# Designing a minibinder against YbeY

The target is the endoribonuclease YbeY from Pseudomonas aeruginosa.

Target sequence: MPLELDLQVASAAPDLPSEAQFRAWCELALRQRPESELTIRLVDEAEGLELNSTYRHKDYATNVLSFPADVPDELLDIPLLGDLVICAPVVAREALEQRKPLQAHWAHLVIHGCLHLLGYDHIDDAEAEEMETLERELLAELGHPDPYACDDEEPPSKEK

Starting binder sequence: RREPKRSPAGVRAYEALVAIARAQVDAVDASGLSREEKRRLKSRIGRRLFLAQLALGLLRVYN

A model of the two together, with the target as the first chain:
């Protein structure tokens, strides 16, 4: 209820989650906020590459980019959290490569992006453990397995 | 293309925009508008600050 979600479908990928699924995942991740607003833009690899190149200086499309609005503390009653950009073909490829259900991988990446908008990070081991623990708990509430069970790395990120 | 470091002038410009936004939020809160209309106006204020961060080279990104 207290979530304003703007879903922009700019991808031709098949099997995209429904807006209701995106809303449910965001509502779960953002459950402790009184009100929230964000945009999720779904893109294909050309736009994903352009954005990751522009903002992270990487020469590949990645799964999710989080752009927090970083509303100053004195304006905490503004509900805007920021934007997520998710490259749907990358999500689908990763789910196949990692042998994960597509829906579980989508849920994880949306929750992961939302946690970044809330200020969680994974720069050091302690922050990564806190963020990953929360991700596991939230996915378990959705009935999804631990997304980190098959590796010892931080949340999904294309680091080659 | 590099993300420019936060210049002192850019930070000062953004802080001035934040002060204006605070006054706008105060005016919205003092209005007789409905809760939903107040939310929409605050959302617009927040979006303008977000775009200002982009224009001033202050925008952050996470993966």
């Amino acid at each position: 209820m207290p979530l304003e979600l703007d879903l922009q479908v700019a991808s031709a990928a098949p099997d995209l989650p429904s807006e209701a699924q995106f809303r449910a995942w965001c509502e779960l991740a953002l459950r402790q906020r009184p009100e929230s607003e964000l945009t999720i833009r779904l893109v294909d690899e050309a736009e994903g590459l352009e954005l990751n190149s522009t903002y992270r200086h990487k020469d590949y499309a990645t799964n999710v980019l989080s752009f927090p609005a970083d509303v100053p503390d004195e304006l905490l009653d503004i509900p805007l959290l920021g934007d997520l950009v998710i490259c749907a073909p990358v999500v689908a490829r990763e789910a196949l490569e990692q042998r994960k259900p597509l829906q579980a991988h989508w849920a994880h990446l949306v929750i992961h992006g939302c946690l970044h908008l809330l200020g969680y990070d994974h720069i050091d081991d302690a922050e990564a453990e806190e963020m990953e623990t929360l991700e596991r708990e939230l996915l378990a509430e959705l009935g999804h397995p631990d997304p980190y069970a098959c590796d010892d790395e931080e949340p999904p990120s294309k680091e080659k | 293309r590099r993300e420019p470091k936060r210049s002192p002038a850019g930070v000062r410009a953004y802080e001035a925009l934040v002060a204006i936004a605070r006054a706008q939020v105060d005016a919205v809160d003092a209005s007789g508008l409905s809760r939903e209309e107040k939310r929409r106006l605050k959302s617009r204020i927040g979006r303008r600050l977000f775009l200002a961060q982009l224009a001033l080279g202050l925008l952050r990104v996470y993966n």

Every structure described here, and every gain, loss or tie in binding, is a computational estimate rather than a measurement.

## Round 1: Leu33Ala, Gln53Phe, Asn63Val

The binder's Leu33 lies in a loop without lasting target contact, while Gln53, in helix 2, hydrogen-bonds to the backbone of target Ala69. The binder's terminal Asn63 hydrogen-bonds to target Thr62, Asn63, Val64 and Ser157.

When these mutations are applied, binding should weaken slightly, so the starting design remains the reference, the best so far. Phe53 touches target Ala69. Val63 keeps backbone bonds to target His112, His116 and His122 but gives up the side-chain bonds, a loss that may go uncompensated here.

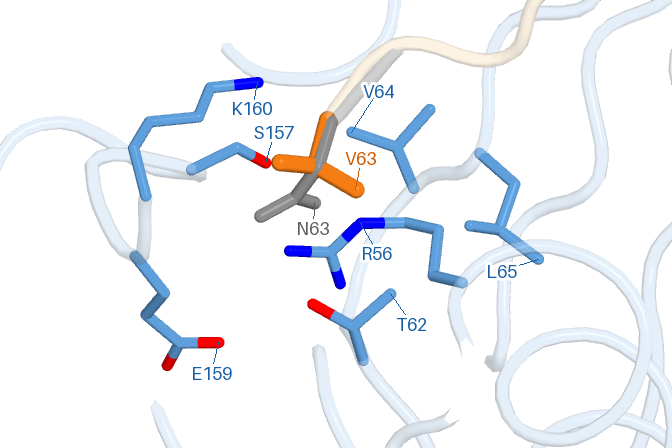
Asn63Val, with the old side chain gray, the new one orange, and target residues including Arg56, Thr62 and Ser157 blue. Dashes in these pictures mark polar contacts in a single prediction; a bond that most other predictions lack is treated as absent in the text.

## Round 2: Gly10Ser, Ser43Arg, Gln53Phe, Asn63Val

Gln53Phe and Asn63Val return alongside changes to binder Gly10, which has no stable partner, and Ser43, which hydrogen-bonds to target Glu37.

This set seems to help predicted binding and becomes the reference. Arg43 rests against target Glu37, and Phe53 now lies against target Asp70 and Val71, a loop that binder Tyr14 and Leu49 also engage. A better fit along that loop may explain the gain, though no mutation is isolated.

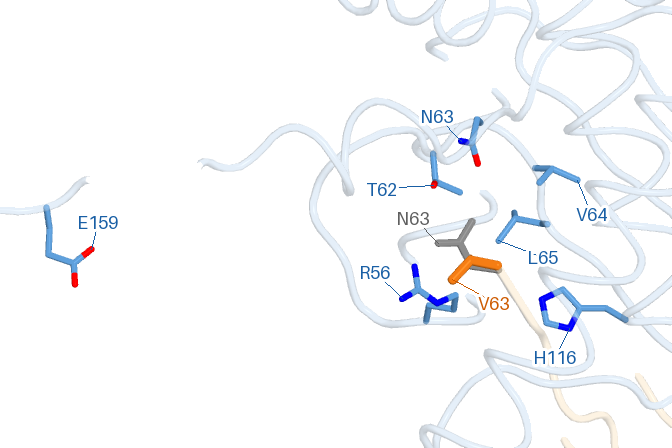
Asn63Val beside target Arg56, Thr62, Asn63 and His116.

## Round 3: Ala21Phe, Arg22Met, Arg39Trp

In binder helix 1, Ala21 grazes target Leu75 and Arg22 leans on it. In helix 2, Arg39 pairs with target Glu35 and touches Ile78.

The mutations severely compromise predicted affinity and are dropped. Phe21 finds no partner, Met22 touches target Leu75 and Leu76, and Trp39 meets target Glu35, Ser36 and Pro79. Binder Phe53 loses its loop contacts, suggesting that added bulk or lost positive charge shifts the binder.

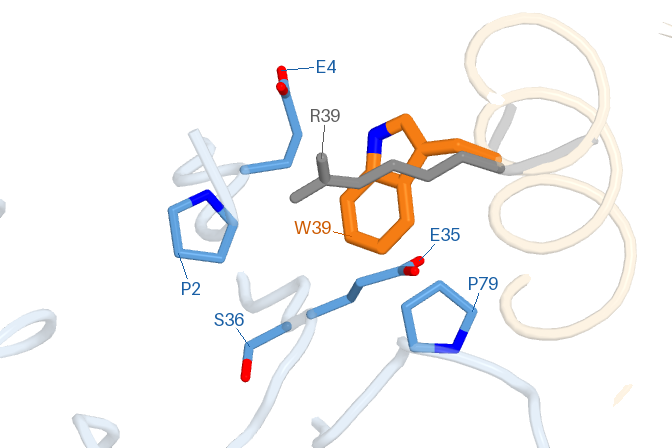
Arg39Trp near target Glu35, Ser36 and Pro79, with the old binder overlaid on the new pose.

## Round 4: Asp29Glu, Phe53Gln, Arg60Asn, Val63Asn

Binder Asp29 has no lasting contact, Phe53 covers target Asp70 and Val71, and Arg60 brushes target Ser66 and Pro68. Binder Val63 touches target Arg56 and bonds to the histidines.

As a result of these changes, modelled affinity is lost, and the reference stays. Glu29 sits near the like-charged target Asp77. Asn63 regains side-chain hydrogen bonds, while Gln53 bonds to target Asp70 but leaves Val71. Either repulsion or reduced nonpolar contact could contribute.

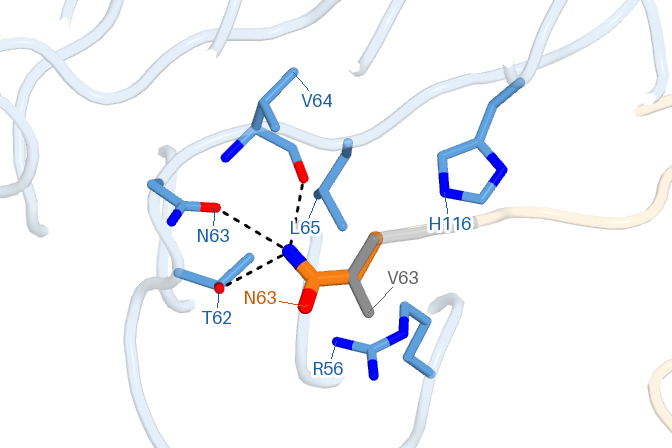
Val63Asn among target Arg56, Thr62, Asn63 and Val64.

## Round 5: Phe53Gln, Arg60Asn, Val63Asn

The same mutations at binder positions 53, 60 and 63 now come without Asp29Glu.

With them applied, binding should again weaken, so they are discarded. Repulsion at position 29 therefore cannot be the whole explanation. Asn60 makes only glancing contact and Asn63 adds hydrogen bonds, leaving the lost contact between Phe53 and target Val71 as a plausible cause.

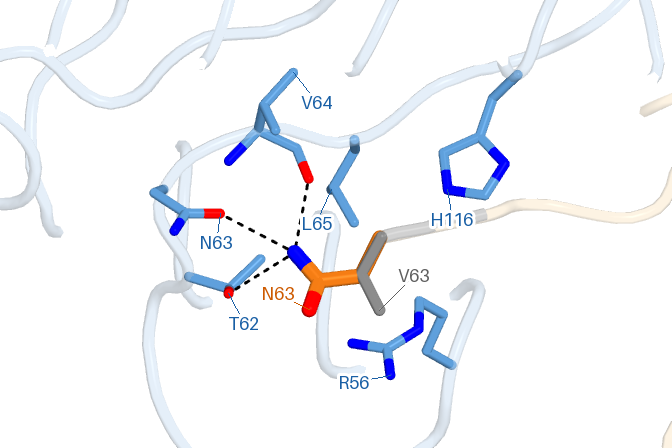
Val63Asn with target Thr62, Val64, Leu65 and His116.

## Round 6: Ala9Glu, Ala30Arg, Ala55Glu

These alanines sit in the binder's helices, none in steady contact with YbeY.

Replacing them seems to help computed binding, and the result becomes the reference. The charged replacements make no lasting target contacts either, so the interface does not explain the gain.

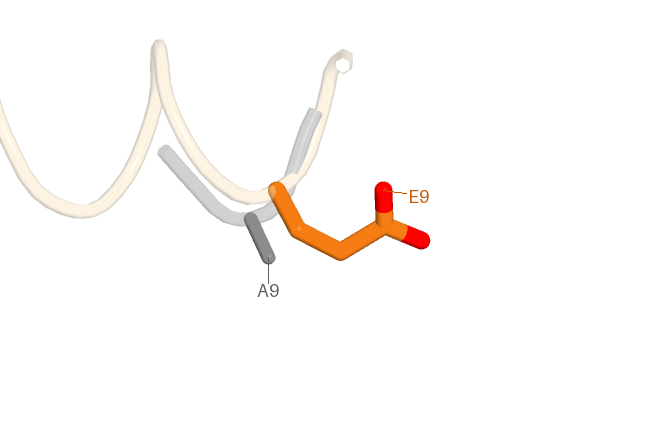
Ala9Glu, with no target residue close enough to draw.

## Round 7: Pro4Val, Leu33Ala, Glu36Arg, Leu51His

Binder Pro4 and Leu33 lie in loops, and Glu36 and Leu51 in helix 2. None holds on to the target.

The mutations leave predicted affinity about the same and are not kept. The new residues also lack stable partners. Elsewhere, binder Arg39 gains a salt bridge to target Glu35 while Leu54 leaves target Tyr55, perhaps an even trade.

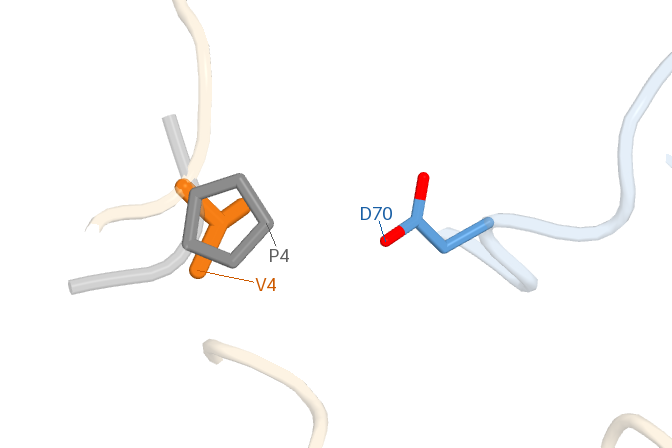
Pro4Val near target Asp70.

## Round 8: Pro4Val, Glu15Gln, Glu36Arg

Pro4Val and Glu36Arg now accompany a change to Glu15 in binder helix 1, another residue without a regular partner.

Predicted affinity is neither gained nor lost, and the reference stands. Val4 only skims target Asp70. Binder Arg2 replaces Arg60 in a salt bridge with target Asp121, which may leave the balance unchanged.

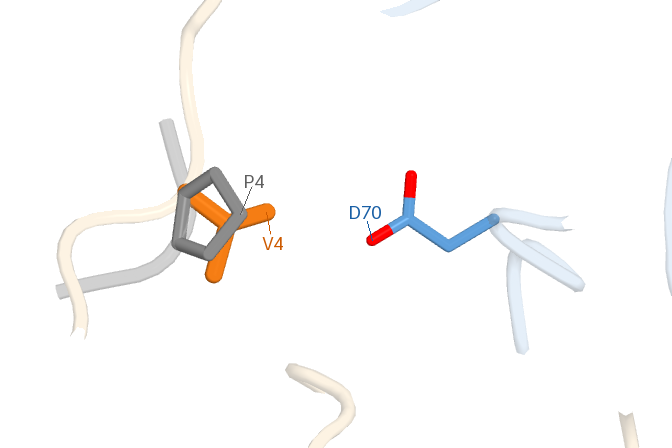
Pro4Val shown with target Asp70.

## Round 9: Tyr14Ile, Arg43His, Phe53Val

Binder Tyr14 hydrogen-bonds to the backbone of target Asp70, Arg43 forms a salt bridge with target Glu37, and Phe53 rests on target Asp70 and Val71.

When these mutations are applied, contact with the target should weaken, and they are set aside. His43 still hydrogen-bonds to target Glu37, but Ile14 and Val53 lose touch with YbeY. These shorter side chains probably cannot reach the loop as the aromatic rings do.

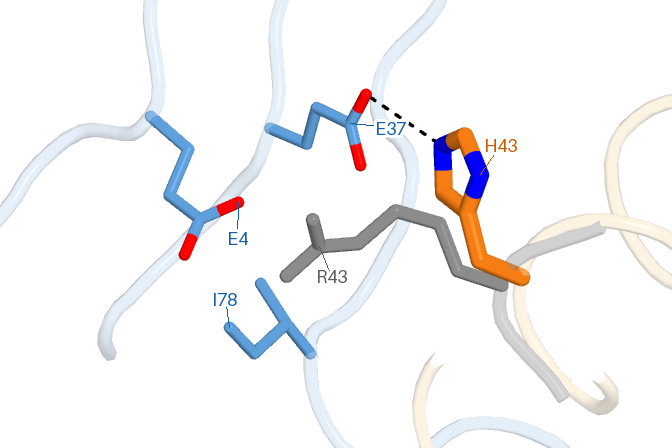
Arg43His beside target Glu4, Glu37 and Ile78.

## Round 10: Pro4Val, Val11Gln, Glu36Arg

Pro4Val and Glu36Arg are paired here with Val11Gln in binder helix 1. None of the original residues has a persistent target contact.

The combination seems to help predicted binding slightly and becomes the reference. Val4 grazes target Asp70, and binder Arg39 picks up target Ile78. Gln11 distinguishes this set from the neutral rounds 7 and 8, but it has no steady partner, so the cause is unclear.

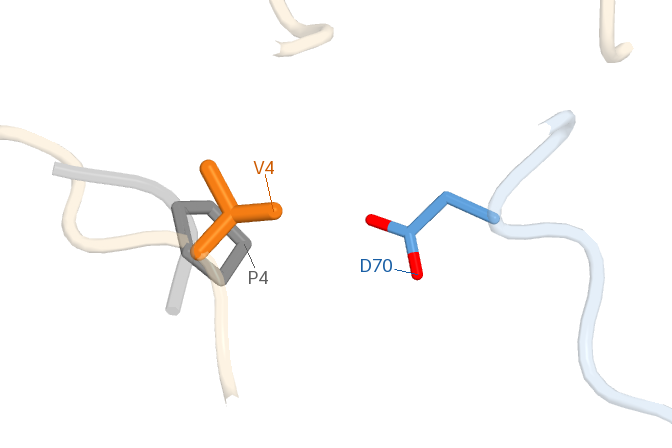
Pro4Val alongside target Asp70.

## Round 11: Arg2Val, Arg43Ser, Gly46Ala, Phe53Leu

Binder Arg2 pairs with target Glu127, and Arg43 with target Glu4 and Glu37. Gly46 lightly touches target Val71, Leu76 and Leu80, while Phe53 covers target Asp70 and Val71.

These mutations sharply compromise modelled affinity and are rejected. Val2 makes a backbone bond to target Gly119 and Ala46 meets target Leu76, but Ser43 and Leu53 scarcely reach YbeY. Losing salt bridges and aromatic contact together probably costs more than the new contacts return.

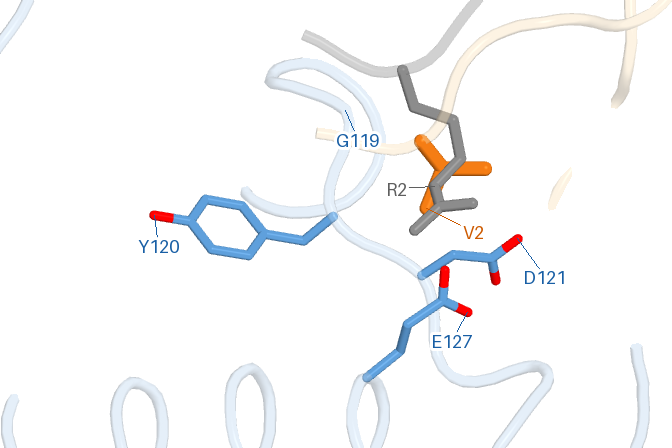
Arg2Val near target Gly119, Tyr120, Asp121 and Glu127.

## Round 12: Arg2Leu, Phe50Lys, Leu59Met

Binder Arg2 pairs with target Glu127, and Leu59 touches target Asp70. Phe50, in helix 2, nestles among target Phe67, Ala69, Leu80, Gly82 and Asp83.

As a result of these mutations, computed affinity is neither gained nor lost, and the reference holds. Lys50 still touches target Ala69 and Leu80 and forms a salt bridge with Asp83. Met59 reaches target Phe67, possibly compensating for the missing ring, and the Leu2 backbone bonds to target Asp121.

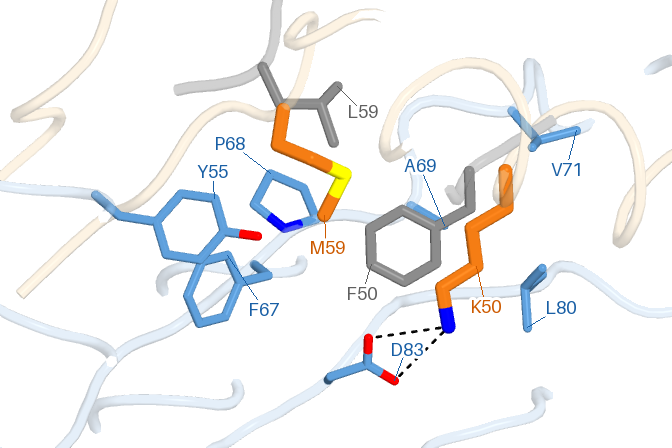
Phe50Lys and Leu59Met with target Phe67, Ala69, Leu80 and Asp83.

## Round 13: Val18His, Leu54Trp, Val63Tyr

Binder Val18 touches target Pro72, and Leu54 sits against target Tyr55 and Phe67. Val63 contacts target Arg56 and bonds through its backbone to His112.

With these changes, binding should weaken greatly, so they are not carried forward. The larger side chains keep the same neighbours, but Tyr63 trades target His112 for bonds to His116, His122 and Glu159, and binder Tyr14 loses target Asp70. The added bulk may push the binder out of position.

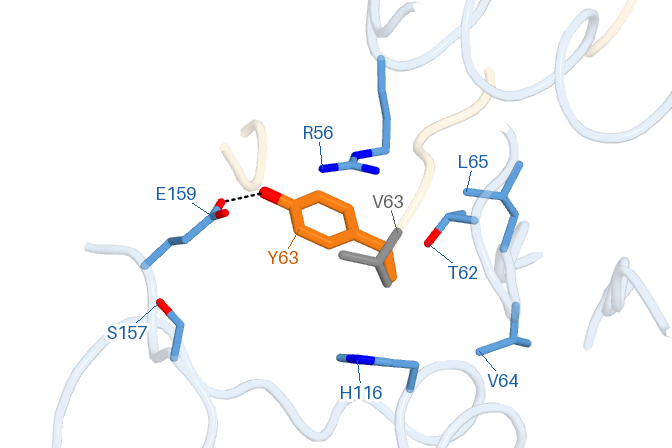
Val63Tyr near target Arg56, His116 and Glu159.

## Round 14: Arg43Ser, Arg60Asn, Val63Asn

Binder Arg43 pairs with target Glu4 and Glu37, Arg60 pairs with target Asp121, and Val63 contacts target Arg56 and His112.

This set seems not to matter for predicted binding, and the reference is retained. Ser43 hydrogen-bonds to target Glu37, and binder Asn63 to target Thr62, Asn63 and Val64, perhaps offsetting the lost salt bridges. Since Arg60Asn and Val63Asn are tolerated here, Phe53Gln looks the likelier cause of the loss in round 5, although the backgrounds differ.

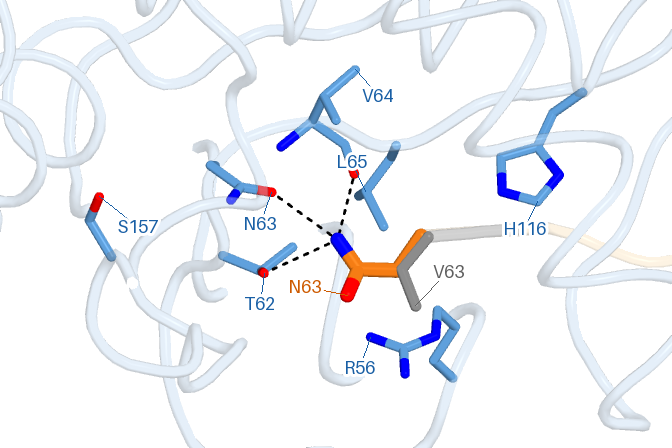
Val63Asn beside target Arg56, Thr62, Asn63 and Val64.

## The final design

The best design comes from round 10 and is predicted to bind far better than the start. It carries Pro4Val, Ala9Glu, Gly10Ser, Val11Gln, Ala30Arg, Glu36Arg, Ser43Arg, Gln53Phe, Ala55Glu and Asn63Val.

Final sequence: RREVKRSPESQRAYEALVAIARAQVDAVDRSGLSRREKRRLKRRIGRRLFLAFLELGLLRVYV

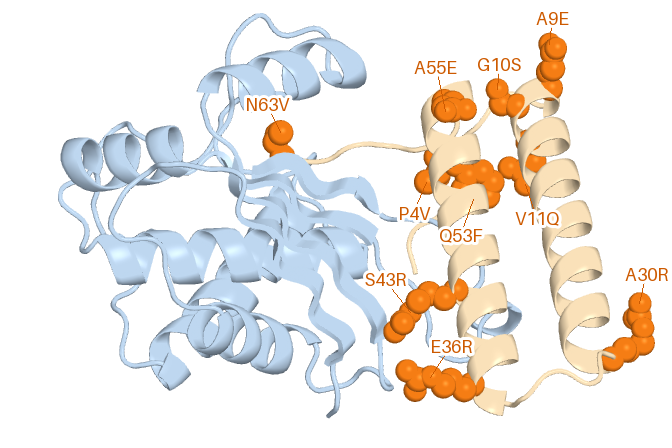
The final complex, with the target pale blue, the binder pale orange, and side chains that differ from the start as orange spheres.

## What YbeY wants from a binder

The predictions favor aromatic side chains against the target loop at Asp70 and Val71, supplied by binder Phe53 and Tyr14. Every set that removes Phe53 fares worse, although round 1 shows that adding it guarantees nothing.

Binder Val18, Leu54 and Val61 provide moderately sized nonpolar contacts with target Pro72, Tyr55 and Phe67. Position 50 takes phenylalanine, or lysine in the company of Met59 and Leu2. The binder's tail attaches through its backbone, at Tyr62 to target Ser66 and at position 63 to the target histidines, with either valine or asparagine serving at the end.

Positive side chains at binder positions 2, 22, 42, 43, 47 and 60 complement YbeY's acidic surface, though some of these salt bridges are replaceable. The predictions argue against shrinking the aromatic residues, especially while also removing salt bridges, and against adding several bulky rings at once, whether at positions 21 and 39 or at 18, 54 and 63.